# Nanobody recognition of a thioredoxin domain-containing protein

The target was a thioredoxin domain-containing protein from Weeksellaceae.

Target sequence: MNKFLKQKRNIFILCAALISFGIKANQPSINDFKSPNHSHKVENPTNEDLVFMGENGKKVSLKELKGKVVFVNLWATWCGPCVEEMPTINNLKNKFNGNSNIVFVLLDVEGNIAKSKKFMKGKNYDLPVYIAGKKIPSEYFQGAIPTTLIFNKNGELEANIKGGTDFDRPEVYEFLKNLTEK

Starting nanobody, numbered sequentially rather than by an antibody scheme: QVQLVESGGGLVQAGGSLRLACIASGRGFSRYIMAWFRQAPGKEREFVAAISRSGISTYYGESVKGRFTISRDNAKNTVYLQMNRLKPEDTAVYFCAAQGEDGILSRSPEDYAFWGQGTQVTVSS

All structures and outcomes here were computed, and none was measured in an assay.

## 1. S57→A and D102→N

In the starting nanobody, S57 of CDR2 hydrogen-bonded to target N178 and the F175 backbone, while D102 of CDR3 lay against target K162. Replacing both helped predicted binding, and this mutant became the current lead.

A57 rested against target N178 and L179, and N102 only grazed the target. Elsewhere, binder R107 gained a salt bridge to target E174, and binder S54 a hydrogen bond to target N152. These may have outweighed the lost bonds, including one between binder G103 and target N160.

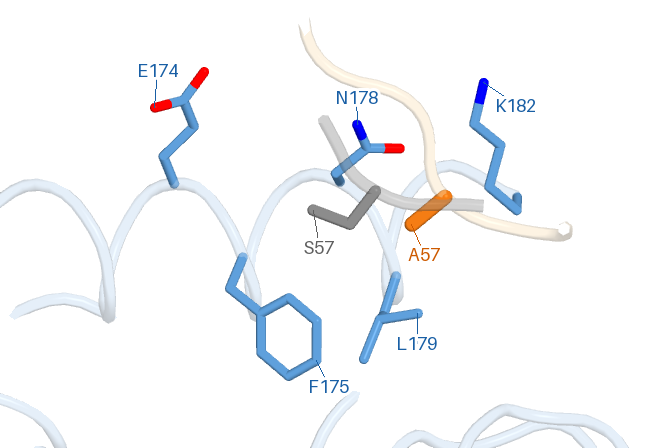
S57→A near target F175, N178 and L179, with the old side chain gray, the new one orange and target residues blue. Each close-up shows one of several predicted models, with close polar atoms joined by dashes; only those that persist from model to model count as bonds in the text.

## 2. I104→V

I104 of CDR3 sat against target I161, V172 and F175. With I104→V, the binder was expected to bind far less avidly, and the current lead stood.

No reliable pose emerged. Valine is just one carbon smaller, which suggested that this hydrophobic patch needed the full reach of isoleucine.

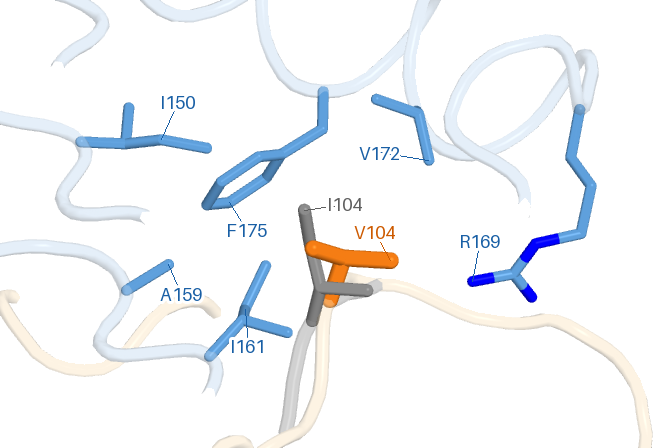
I104→V among target I161, V172 and F175.

## 3. S52→G and R53→N

Both CDR2 residues hydrogen-bonded to target E158, and R53 also lay along target A159. The computed verdict was a severely impaired binder, and the mutant was dropped.

Its placement was uncertain. Removing the serine hydroxyl and shortening the arginine may have loosened the hold on this target strand, but the two effects could not be separated.

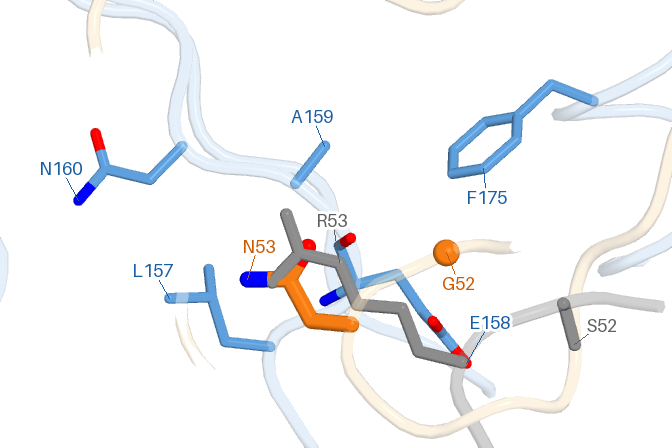
S52→G and R53→N beside target L157, E158 and A159.

## 4. I33→L and Y59→E

I33 of CDR1 had no steady target contact, whereas Y59 of CDR2 covered E174, F175 and N178 on a target helix. Through these replacements, predicted affinity fell sharply, and neither was kept.

The complex could not be modelled with confidence. Glutamate was the likelier cause, since it removed a ring and would bring negative charge near target E174.

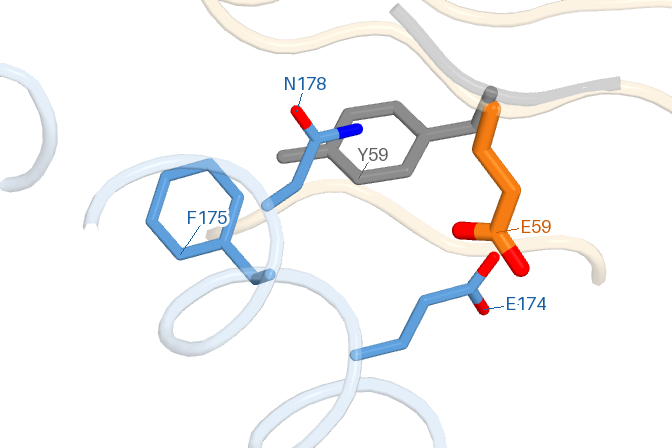
Y59→E, overlaid on the earlier pose, near target E174, F175 and N178.

## 5. S54→Y and Y59→F

S54 of CDR2 hydrogen-bonded to target N152 and E158, while binder Y59 lay on the helix. The takeaway was that modelled binding deteriorated greatly, leaving the current lead in place.

No dependable structure resulted. Tyrosine may have been too bulky for the serine's polar niche, although this mutant alone could not assign blame.

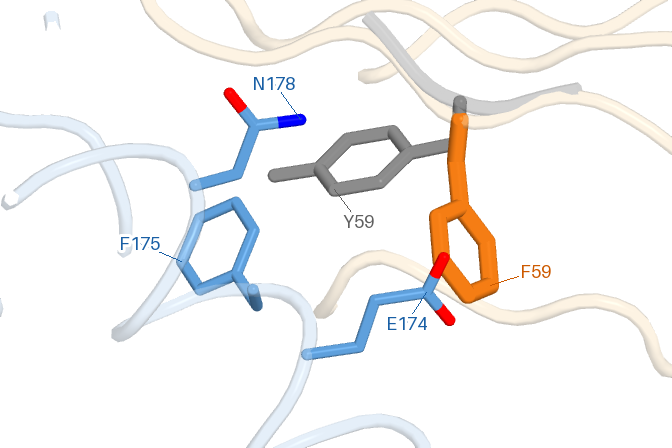
Y59→F, superimposed on the earlier pose, beside target E174, F175 and N178.

## 6. R31→N and I33→F

Neither of these CDR1 residues touched the target consistently. Their replacement helped predicted binding, and the mutant became the current lead.

N31 still made no steady contact, but F33 reached target F175, and the backbone of binder R107 gained a hydrogen bond to target E171. Packing between aromatic rings was a plausible explanation, though F33 was not tested alone.

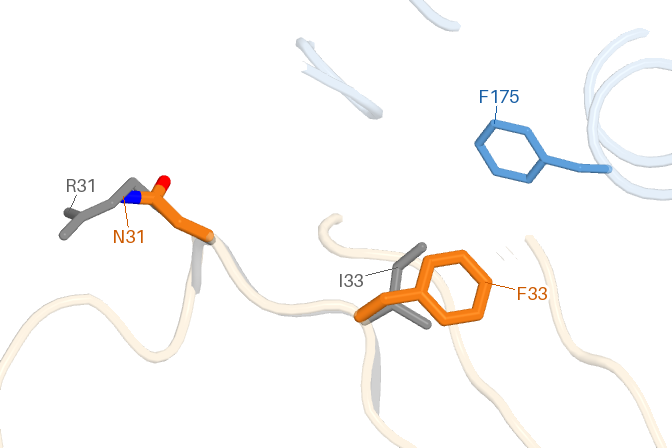
R31→N and I33→F with target F175.

## 7. S52→R and Y59→W

Binder S52 hydrogen-bonded to target E158, and binder Y59 now supplemented its helix packing with a bond to the target F175 backbone. With both replaced, the binder was predicted to bind much less avidly, and the mutant was discarded.

It had no trustworthy pose. Arginine could in principle pair with E158, but both new side chains were larger, so crowding seemed likely.

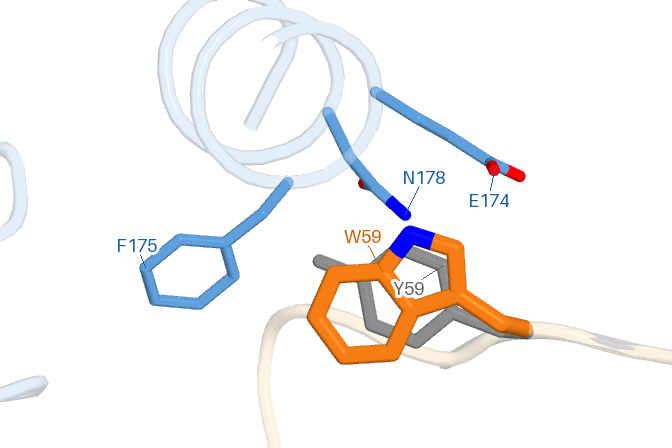
Y59→W, placed on the earlier pose, near target E174, F175 and N178.

## 8. T58→Y and L105→N

T58 of CDR2 bonded through its backbone to target N178, and L105 of CDR3 leaned on target E171 and E174. The predicted verdict was a greatly impaired binder, so the current lead remained.

No pose could be assigned with confidence. Asparagine may have been too small and polar to cover the glutamates' carbon stems, though the tyrosine could also have contributed.

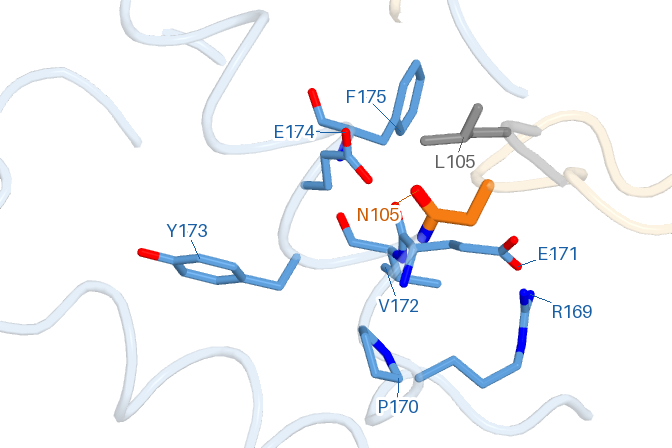
L105→N, overlaid on the earlier pose, near target E171, E174 and F175.

## 9. Y59→F

Binder Y59, which touched target E174, F175 and N178 and bonded to the F175 backbone, was now replaced alone. Predicted affinity rose, and F59 entered the current lead.

The ring kept its packing partners while the hydrogen bond disappeared. The hydroxyl may have cost more to strip of water than its bond repaid. This also pointed to S54→Y as the problem in mutant 5, although CDR1 had since changed.

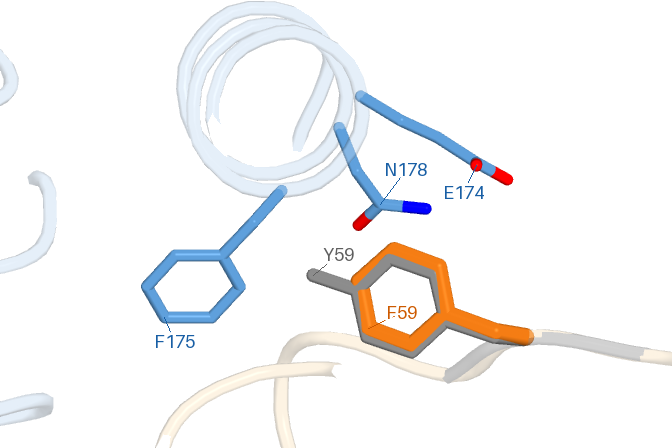
Y59→F beside target E174, F175 and N178, with the old binder overlaid on the new pose.

## 10. L105→H

Binder L105 lay across target E171, E174 and F175. The takeaway for histidine was that computed binding held roughly steady, and leucine was retained.

H105 preserved those contacts and added a hydrogen bond to E174. A ring evidently fitted, but the cost of burying polar atoms may have cancelled the new bond.

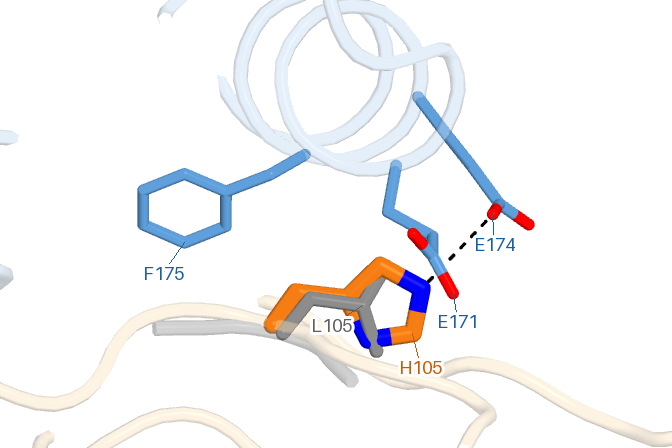
L105→H against target E171, E174 and F175.

## 11. R27→I and S52→I

R27 of CDR1 had no stable target contact, while binder S52 hydrogen-bonded to target E158. These replacements badly hurt predicted binding and were not carried forward.

The pose was unresolved. Glycine, arginine and isoleucine at position 52 had each accompanied a large loss, suggesting a need for a small hydroxyl-bearing residue, though each came with a second replacement.

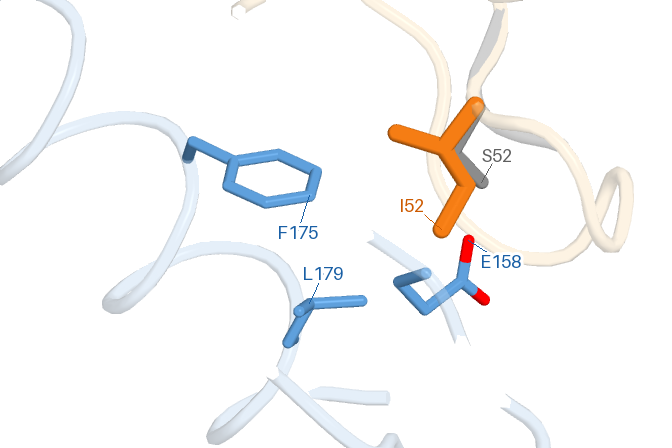
S52→I, superimposed on the earlier pose, near target E158, F175 and L179.

## 12. I104→S and R107→T

In CDR3, I104 occupied the hydrophobic patch and R107 formed the salt bridge to target E174. With this pair, far weaker binding was expected, and the current lead stood.

No credible pose was obtained. The loss of nonpolar bulk, of the charge pair, or of both could have been responsible.

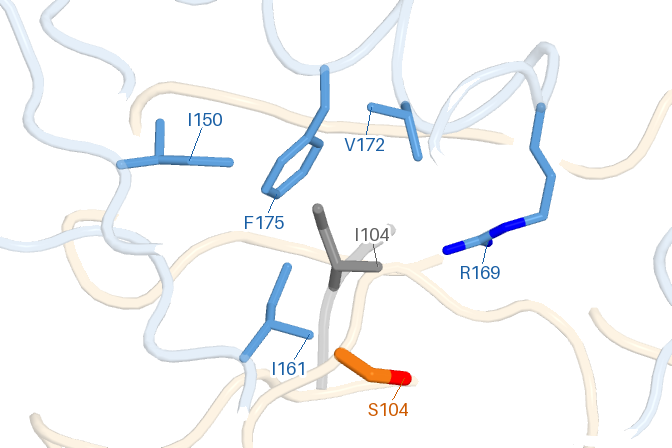
I104→S among target I161, V172 and F175.

## 13. I56→G and E101→S

I56 of CDR2 rested against target K182, and E101 of CDR3 merely brushed target N160. The computed verdict was an impaired binder, and the mutant was set aside.

G56 lost the K182 contact and bonded through its backbone to target E158, while S101 stayed peripheral. The backbone of binder R53 lost its own bond to E158, so glycine may have let CDR2 settle less favorably.

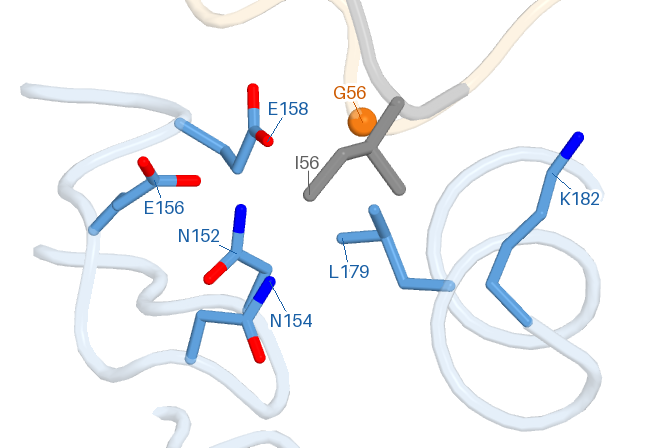
I56→G near target E158, L179 and K182.

## 14. T58→V and E101→T

Binder T58 held target N178 through its backbone, and binder E101 sat at the fringe near target N160. Through these replacements, predicted affinity stayed about level, and the current lead was unchanged.

V58 kept the backbone bond, T101 remained marginal, and the backbone of binder L105 gained a bond to target R169. Neither the hydroxyl at 58 nor the charge at 101 appeared essential.

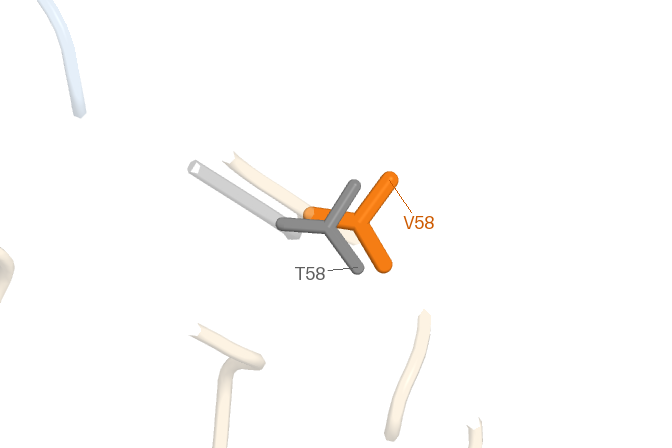
T58→V, with no target residue near enough to be drawn.

## 15. S54→T and L105→F

Binder S54 hydrogen-bonded to target N152 and E158, and binder L105 covered target E171, E174 and F175. The takeaway was that modelled binding improved, and both replacements joined the current lead.

T54 lost the N152 bond but still bonded to E158, now also nestling against it and target E156. F105 retained the helix contacts and formed a backbone bond to target R169. Modestly larger side chains probably filled the interface better, though neither could be credited alone.

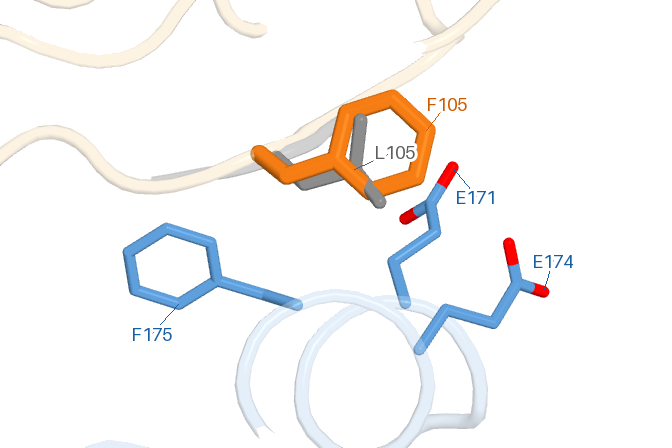
L105→F against target E171, E174 and F175.

## 16. R53→Q and R107→Y

Binder R53 stretched along target L157, E158 and A159, while binder R107 paired with target E174. Replacing both arginines greatly hurt predicted binding, and the mutant was rejected.

Q53 touched only E158, and Y107 exchanged the salt bridge for a hydrogen bond and packing. Reduced strand coverage and the loss of positive charge against an acidic surface were plausible causes.

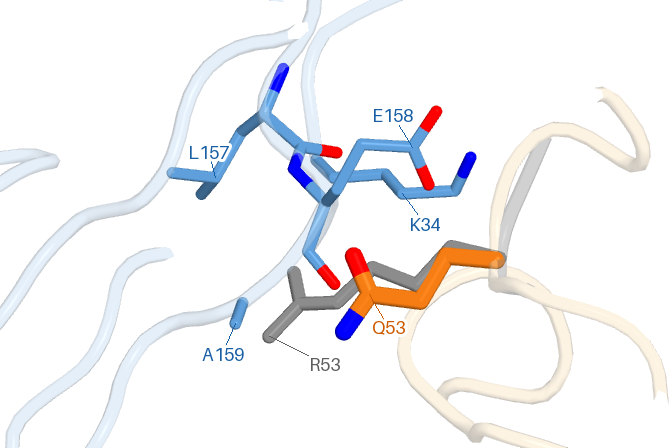
R53→Q near target L157, E158 and A159, with the old binder overlaid on the new pose.

## 17. S106→I

S106 of CDR3 only skimmed target R169 and E171. With S106→I, the binder was expected to bind less avidly, so serine stayed.

I106 was equally peripheral, but binder I104 lost contact with target V172, and binder N102 lost contacts with the target strand at I161 and K162. The branched side chain may have distorted the loop.

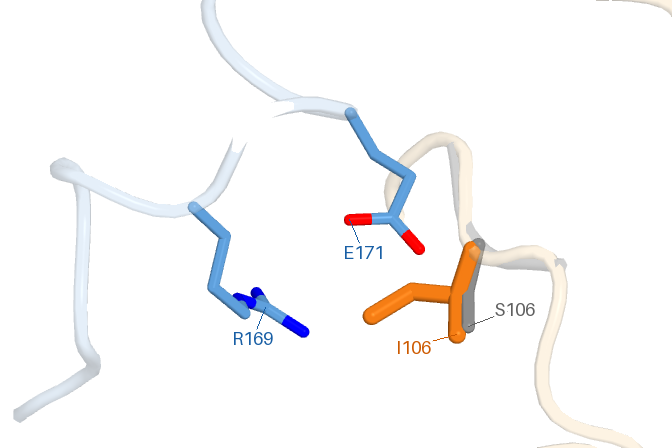
S106→I near target R169 and E171, with the old binder superimposed on the new pose.

## 18. N102→S

Binder N102 lay against target I161 and K162 and hydrogen-bonded to the K162 backbone. The predicted verdict was a roughly equivalent binder, and asparagine was kept.

S102 preserved the bond without the packing, which suggested that the packing contributed little.

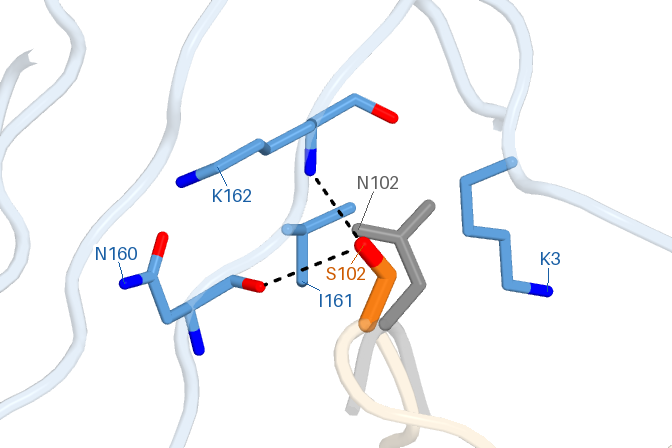
N102→S beside target N160, I161 and K162.

## The final design and the target's preferences

Mutant 15 was the best overall, with a confidently modelled interface and far better predicted binding than the start. It carried R31→N, I33→F, S54→T, S57→A, Y59→F, D102→N and L105→F.

Final sequence: QVQLVESGGGLVQAGGSLRLACIASGRGFSNYFMAWFRQAPGKEREFVAAISRTGIATFYGESVKGRFTISRDNAKNTVYLQMNRLKPEDTAVYFCAAQGENGIFSRSPEDYAFWGQGTQVTVSS

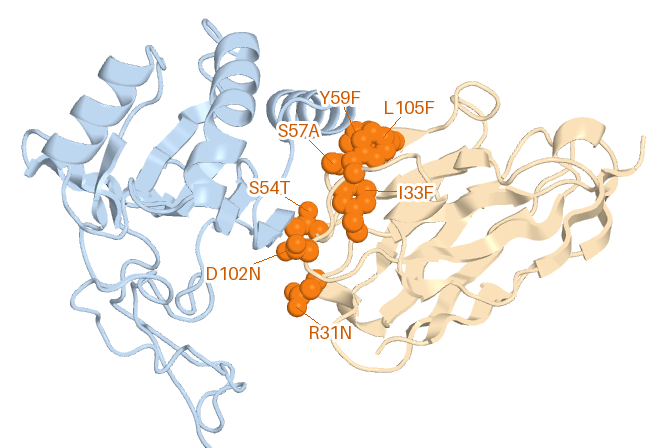
The final complex, with the target pale blue, the binder pale orange and side chains that differ from the start as orange spheres.

The predictions favored a hydrophobic cluster around target F175, built from phenylalanines at binder positions 33, 59 and 105, alanine at 57 and isoleucine at 104. At target E158, they favored small hydroxyl-bearing residues at binder positions 52 and 54, with R53 lying along the strand. Binder R107 supplied a countercharge for target E174, and binder I56 covered target K182. Binder positions 58, 101 and 102 tolerated modest changes.

The replacements to avoid, with the caveat that many were tested only in pairs, were those that shortened binder I104, removed the I56 side chain, crowded positions 52 or 54, placed negative charge or extra bulk at 59, put a small polar residue at 105, or stripped away the interface arginines. Even at the peripheral position 106, the predictions preferred a small serine to a branched isoleucine.